Side-chain changes in a minibinder against the chaperone LpfB

The starting design is a 64-residue minibinder that lays its first strand alongside a strand of the chaperone protein LpfB from Salmonella typhimurium. Every structure and binding verdict here comes from computation, not measurement.

Target sequence: GGVALSSTRVIYDGSRKEASLTVNNKSTTDEFLIQSWIDDANGNKKTPFIITPPLFKLSPTKNNVLRIVNTTNTLPQDRESVYWINVKAIPAKSEDAEAKNVLQIAVRTRLKLFYRPAGLKGNSMDGWNKLQFTSAGANQIKVENPSAFNLTFNKFYANGRDIEKTGMVPAKGSLNIELPAGTGKVSEVKYNIINDFGTAGDMLTQRVN

Starting design: GLFIMEMQIKVGNETIFHEVEAEADNLREFYEKIYDELMEEFEDNPVVLEMLEKYLLRELKKDE

Modelled complex:
Amino acid sequence: GGVALSSTRVIYDGSRKEASLTVNNKSTTDEFLIQSWIDDANGNKKTPFIITPPLFKLSPTKNNVLRIVNTTNTLPQDRESVYWINVKAIPAKSEDAEAKNVLQIAVRTRLKLFYRPAGLKGNSMDGWNKLQFTSAGANQIKVENPSAFNLTFNKFYANGRDIEKTGMVPAKGSLNIELPAGTGKVSEVKYNIINDFGTAGDMLTQRVN
Amino acid sequence: GLFIMEMQIKVGNETIFHEVEAEADNLREFYEKIYDELMEEFEDNPVVLEMLEKYLLRELKKDE
């Protein structure tokens, strides 16, 4: 422990020149080397964003601000795009290099970066109850998202059973959710969505067609 | 967000690389979620278990 981020996701406002994320060293004694980068869903670091500074030392009790800048004008303007910010905290001081047994640990956080074009109408909440659920093959539910916003599930219940492996339904896209074997026919789902601030919204109910 | 603990463990002349991950809102939650998995993973290696348990208990104490 010791390094905390100011949020669990970053919304990049397309009308602005940058977004920011604060890195706080809560340790009173430990210094960290902080390494940051942005990648896509496949881990490819060639993205339309840069994050700066990419590497810096963070003294005990201090914080620093990461700046995220969109470097291209190539992103779709009719829907959100998603990328990922990685922040890795590496202890700056290790145990005696001559020690026979050594444990070195670095903790990395990977969080979503949503590029939100300036011209999008409405907000993320408008699409929450517009998700469409259909049965898909054995033990799957297909979720379709007609909205222009990426929607991340918090809780998801199928026939009253908590389904832990869900995910994010892409803007104007779909997601297949795996159900445990033997679940049977699912006629109804209950779920809530994570808002821009990382808080879960109200539970919603939808039929599965 | 997703937290990933990346570990490099040196015991004698052996080096072990291991990684564990969990969705969590903060480091305390993350450490709590991975504790049992790490203890089980290295149950047959008491030197590694001792180092890991000491590290994790120290970190959980700090985050109170």
């Amino acid at each position: 422990g010791g390094v905390a981020l100011s949020s669990t996701r970053v919304i990049y406002d397309g009308s602005r020149k940058e977004a920011s994320l604060t890195v706080n060293n809560k340790s009173t004694t430990d210094e960290f080397l902080i390494q940051s980068w942005i990648d896509d869903a496949n881990g490819n670091k060639k993205t339309p964003f840069i994050i700066t500074p990419p590497l810096f030392k963070l003294s005990p009790t201090k914080n620093n601000v990461l700046r995220i800048v969109n470097t291209t004008n190539t992103l779709p303007q009719d829907r959100e795009s998603v990328y990922w910010i990685n922040v890795k905290a590496i202890p700056a001081k290790s145990e005696d290099a001559e020690a026979k047994n050594v444990l070195q640990i670095a903790v990395r956080t990977r969080l979503k970066l949503f590029y939100r074009p300036a011209g999008l109408k409405g907000n993320s909440m408008d699409g929450w109850n517009k998700l469409q659920f259909t049965s898909a093959g054995a033990n799957q539910i297909k979720v379709e998202n007609p909205s222009a916003f990426n929607l991340t599930f918090n809780k998801f219940y199928a026939n009253g059973r908590d389904i832990e492996k869900t995910g994010m339904v892409p803007a104007k896209g779909s997601l297949n959710i795996e159900l445990p074997a033997g679940t049977g026919k699912v006629s109804e789902v209950k779920y809530n969505i994570i808002n821009d601030f990382g808080t879960a919204g109200d539970m919603l109910t939808q039929r599965v067609n | 967000g997703l937290f990933i603990m990346e570990m490099q463990i040196k015991v004698g002349n052996e080096t072990i690389f291991h990684e564990v991950e969990a969705e969590a809102d903060n480091l305390r939650e993350f450490y709590e979620k991975i504790y049992d998995e790490l203890m089980e993973e290295f149950e047959d290696n008491p030197v590694v278990l001792e180092m890991l348990e000491k590290y994790l208990l120290r970190e959980l104490k700090k985050d109170e």

Binder residues Leu2, Ile4, Glu6, Gln8 and Lys10 form backbone hydrogen bonds with target Arg110, Arg108, Ala106, Gln104 and Val102, respectively. Target Leu103 and Ile105 are covered by Met5, Met7 and Ile9 from the binder's strand and Met51, Leu52 and Tyr55 from its second helix. Each candidate alters the working design, the best so far. Below, residues belong to the binder unless marked as the target's.

Q: What does p.Met7His/p.Tyr55Ala do?

A: Predicted affinity decreases sharply. His7 reaches target Leu103 as well as Ile105, but Ala55 only grazes this pair, which tyrosine covered. Removing a large ring and adding a polar one probably suits these hydrophobic residues poorly.

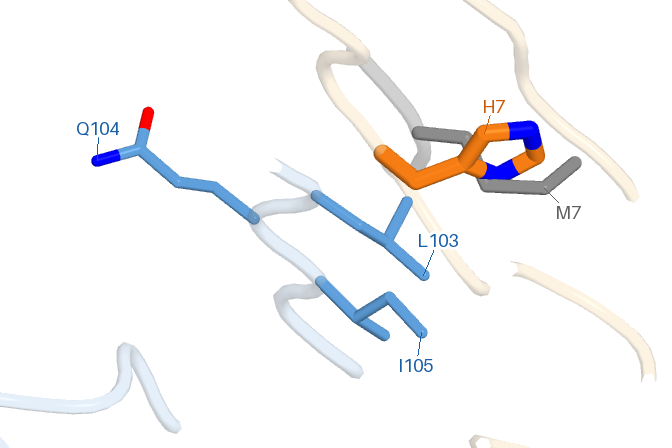
The p.Met7His change, with the old side chain gray, the new one orange, and target Leu103, Gln104 and Ile105 blue. Only one of the repeated predictions is pictured each time, with dashes for its possible hydrogen bonds; the description keeps to bonds found in a majority of the models.

Q: How does p.Glu6Leu/p.Gln8Arg/p.Met51Leu fare?

A: Predicted binding is about the same, so the starting design stays. Leu6 trades salt bridges with target Lys88 and Arg108 for packing against that lysine. Arg8 adds a hydrogen bond to target Gln104, while Leu51 loses target Val102. Gains and losses may cancel.

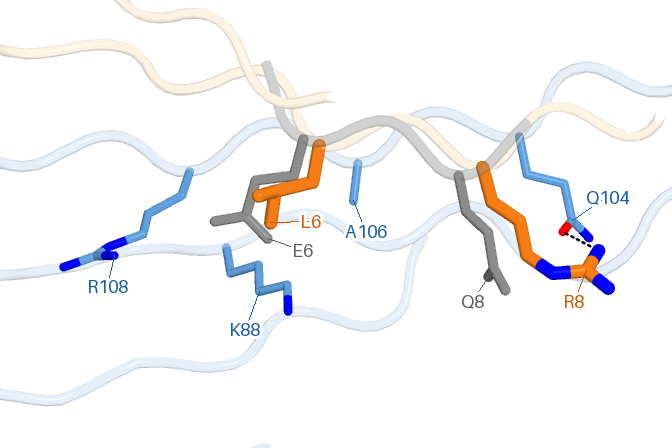
The p.Glu6Leu/p.Gln8Arg changes with target Lys88, Gln104, Ala106 and Arg108.

Q: What follows from p.Phe3Leu/p.Glu6Tyr/p.Thr15Ile?

A: The predicted effect is slightly positive, and this becomes the working design. Tyr6 lies against target Lys88 and Arg108 and hydrogen-bonds to the arginine, plausibly making up for the lost salt bridges. Leu3 meets target Thr109 as phenylalanine did, and position 15 stays off the interface.

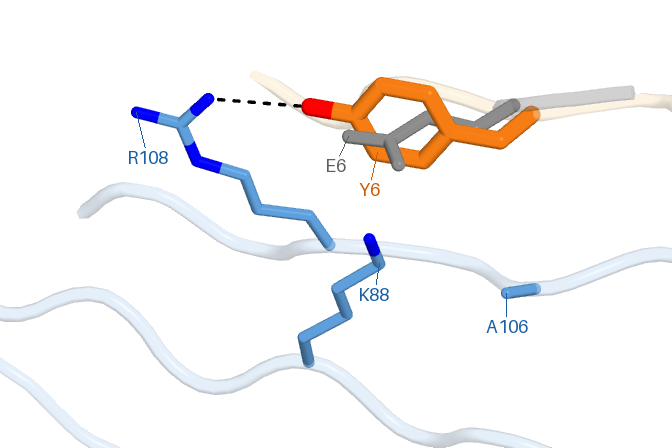
The p.Glu6Tyr change with target Lys88, Ala106 and Arg108.

Q: How does p.Gln8Ser/p.Val47Gln/p.Glu59Thr compare?

A: It is probably a poorer predicted binder and is set aside. The binder shifts: position 8 pairs with target Ala106 instead of Gln104, and Leu2 and Ile4 lose their original backbone pairing. Gln47 also only brushes target Asn101, where valine rested.

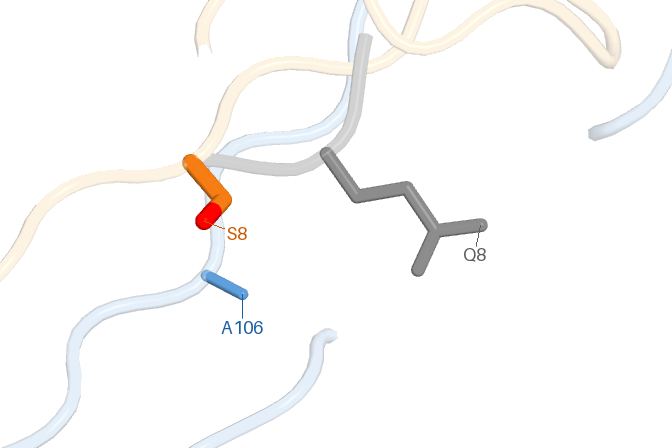
The p.Gln8Ser change near target Ala106, with the old binder laid onto the new pose.

Q: What happens with p.Leu3Glu/p.Ile9Met/p.Met51Ala?

A: The modelled interface deteriorates greatly. The binder cannot be placed reliably, so no new contacts explain why. Previously Leu3 met target Thr109, while Ile9 and Met51 covered target Leu103, making lost hydrophobic packing a plausible cause.

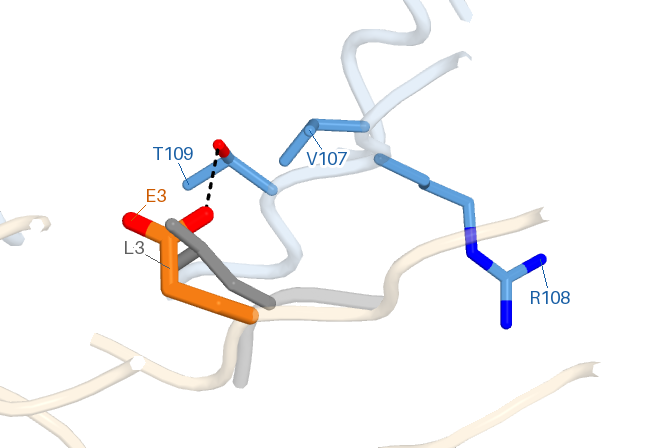
The p.Leu3Glu change with target Val107, Arg108 and Thr109.

Q: What is the effect of p.Gln8Lys/p.Val47Ile/p.Asp63Phe?

A: Predicted affinity is essentially unchanged, and the working design stands. Lys8 keeps the backbone bond to target Gln104, and Ile47 still meets target Asn101. Phe63 loses aspartate's hydrogen bond to target Gly1, but Tyr31 and Tyr55 bond there instead, perhaps compensating.

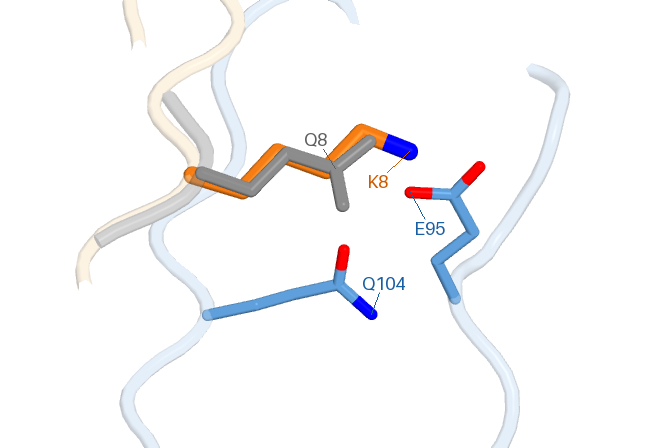
The p.Gln8Lys change with target Glu95 and Gln104.

Q: Where does p.Lys10Tyr/p.Met51Thr/p.Lys62Gln lead?

A: It is predicted to impair binding severely. The strand slips, pairing position 10 with target Gln104 rather than Val102. Thr51 retains target Leu103 but loses target Asn101 and Val102, and neutral Gln62 gives up the salt bridge to target Asp30. Any of these changes could contribute.

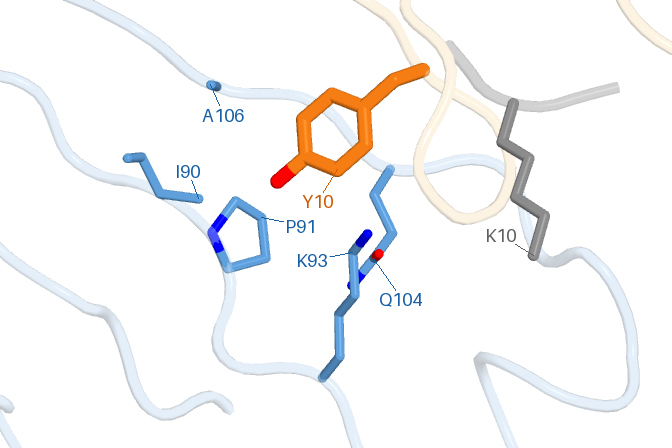
The p.Lys10Tyr change near target Lys93 and Gln104, with the old binder laid onto the new pose.

Q: How does p.Leu3Lys/p.Glu59Ser/p.Lys62Ser perform?

A: The predicted effect is negative. Lys3 hydrogen-bonds to target Thr109, where leucine packed, and both serines contact target Gly1, but the salt bridge to target Asp30 disappears. That loss, or a charge beside hydrophobic target Val107, may outweigh the gains.

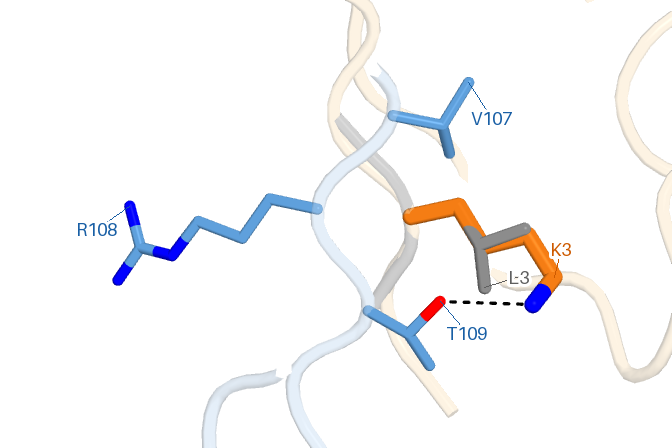
The p.Leu3Lys change with target Val107, Arg108 and Thr109.

Q: What does p.Gly1Met/p.Asn13Lys/p.Tyr55Trp do?

A: It is predicted to improve binding and is carried forward. Glycine hardly reached the target, whereas Met1 nestles against target Thr8, Thr109 and Leu111. Trp55 offers a larger ring to target Leu103 and Ile105, and position 13 remains without steady contact. Added hydrophobic surface likely helps, though no change is isolated.

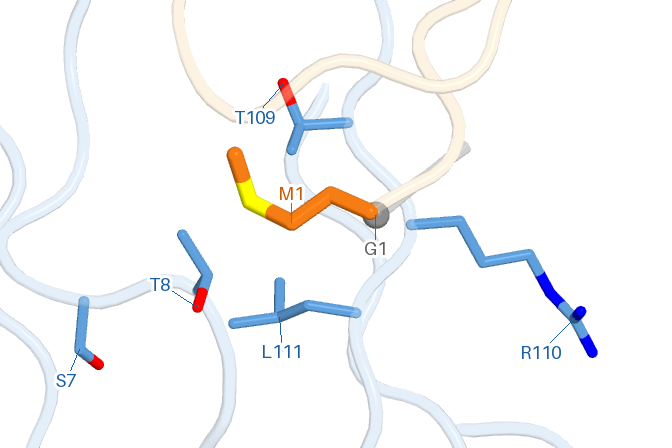
The p.Gly1Met change with target Thr8, Thr109 and Leu111.

Q: What happens with p.Lys10Leu/p.Leu27Met/p.Asp63Ser?

A: Predicted affinity decreases. Leu10 still pairs with target Val102 but lacks the amine that bonded to the backbone of target Ala97 and Ala99. Gly12 loses its bond to target Lys100 too, suggesting a looser hold on this loop. Position 27 moves from target Gly2 to Val107, and Ser63 releases target Gly1.

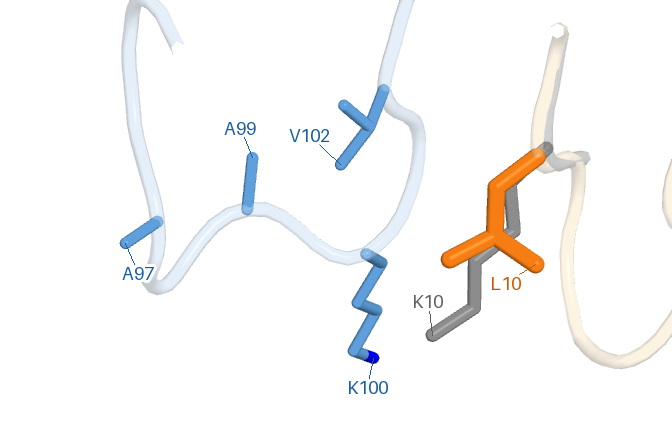
The p.Lys10Leu change with target Ala97, Ala99, Lys100 and Val102.

Q: How does p.Glu41Lys/p.Leu49Lys fare?

A: The modelled interface improves slightly, and both changes join the working design. Neither helical position touches the target steadily, before or after. Elsewhere Met7 regains target Ile105, while Lys10 loses target Ala99 and Val47 loses target Asn101. The contacts do not clearly explain the gain.

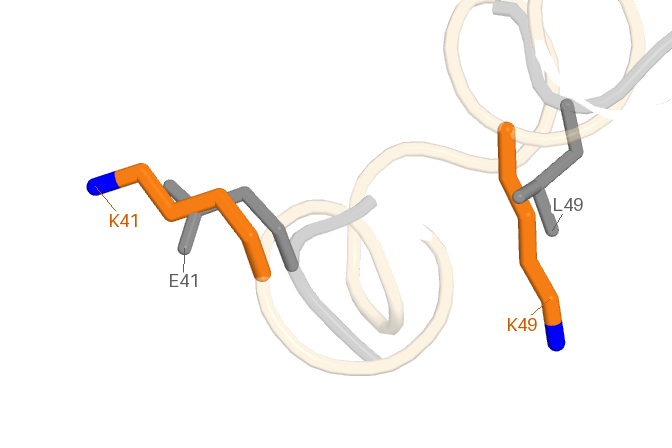
The p.Glu41Lys/p.Leu49Lys changes, with no target residue close enough to draw.

Q: What follows from p.Ile4Asp/p.Gln8Glu/p.Asp63Tyr?

A: This candidate is a poorer predicted binder. Asp4 adds a salt bridge to target Arg108, but Tyr6 loses its hold on that arginine, so the two may compete. Glu8 preserves the backbone pairing, while Tyr63 drops the bond to target Gly1.

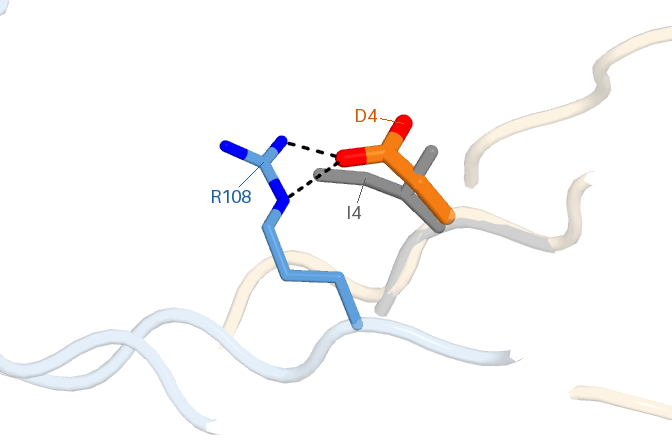
The p.Ile4Asp change with target Arg108.

Q: How does p.Met5Ile/p.Asp25Tyr/p.Tyr31Leu compare?

A: The predicted effect is strongly negative. Ile5 keeps target Ile105 and adds target Val107, but position 25 leaves target Thr8 for target Asn154 and Ile194, and Leu31 loses tyrosine's faint contacts. Leu3, Gly12 and Leu27 also shed contacts, suggesting a wider disturbance of the fit.

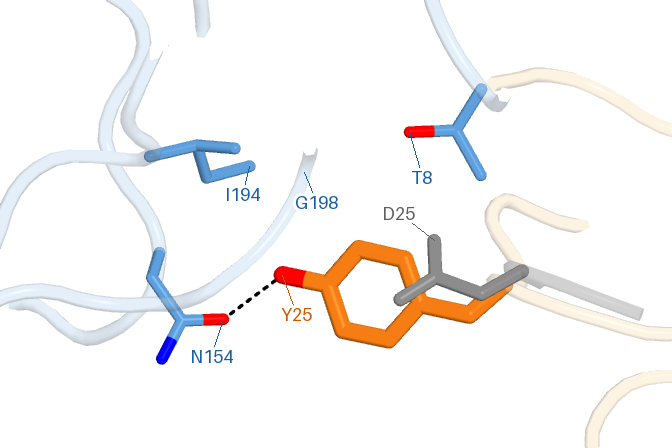
The p.Asp25Tyr change with target Thr8, Asn154, Ile194 and Gly198.

Q: What is the effect of p.Leu3Tyr/p.Tyr6Phe/p.Leu27His?

A: The modelled interface deteriorates. Phe6 still lies against target Lys88 and Arg108 but has no hydroxyl to bond with the arginine. Tyr3 keeps target Thr109 while Met1 loses it, possibly through crowding. Position 27 exchanges target Gly2 for target Val3.

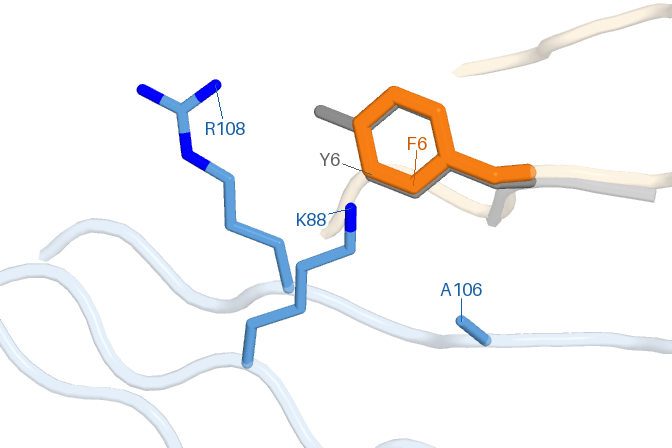
The p.Tyr6Phe change with target Lys88, Ala106 and Arg108.

Q: Where does p.Met1Glu/p.Leu3Tyr/p.Lys10Thr lead?

A: It is predicted to impair binding. Glu1 retains target Thr8 and Thr109 but loses target Leu111, an unlikely partner for a charged group. The shorter Thr10 keeps only its backbone bond to target Val102, while Tyr3 still meets target Thr109. Thinner packing at both ends of the strand may be responsible.

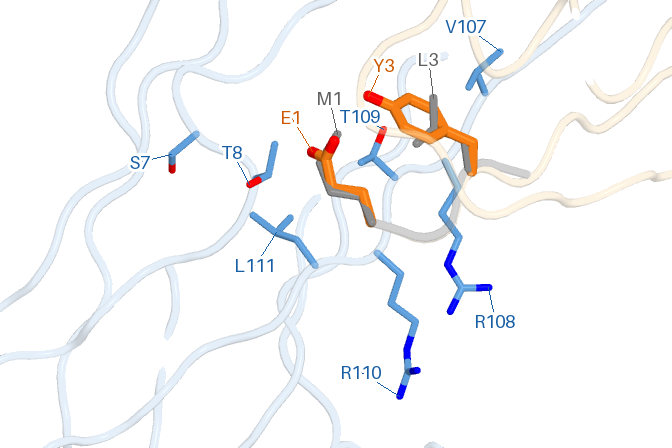
The p.Met1Glu/p.Leu3Tyr changes with target Thr8, Thr109 and Leu111.

The best design overall carries p.Gly1Met/p.Phe3Leu/p.Glu6Tyr/p.Asn13Lys/p.Thr15Ile/p.Glu41Lys/p.Leu49Lys/p.Tyr55Trp. It is a far better predicted binder than the start, with a confidently modelled interface.

Final design: MLLIMYMQIKVGKEIIFHEVEAEADNLREFYEKIYDELMEKFEDNPVVKEMLEKWLLRELKKDE

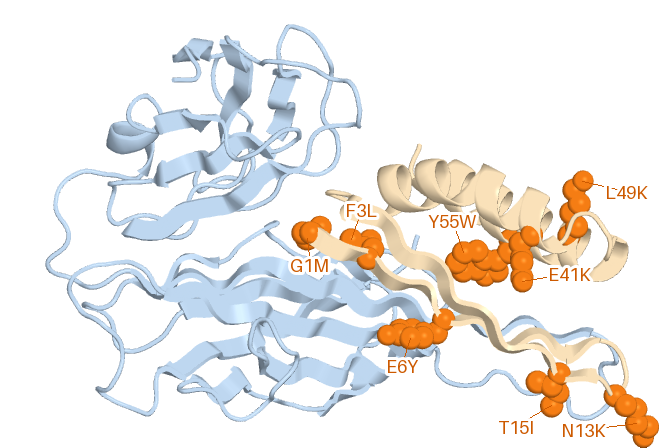
The whole final complex, with the target pale blue, the binder pale orange and side chains that differ from the start as orange spheres.

Because changes came in groups, what this target wants at each position remains an inference. The predictions favor a strand paired in register with target Val102 through Arg110, with hydrophobic cover for target Leu103 and Ile105 from Met5, Met7, Ile9, Met51, Leu52 and a large aromatic at position 55. They also favor methionine at 1, leucine at 3, tyrosine at 6 for both packing and hydrogen bonding with target Arg108, and lysine at 10 beside target Val102. They disfavor small side chains at 51 or 55, charges at 1, 3 or 4, tyrosine at 3 or 25, and changes that slide the strand along its partner.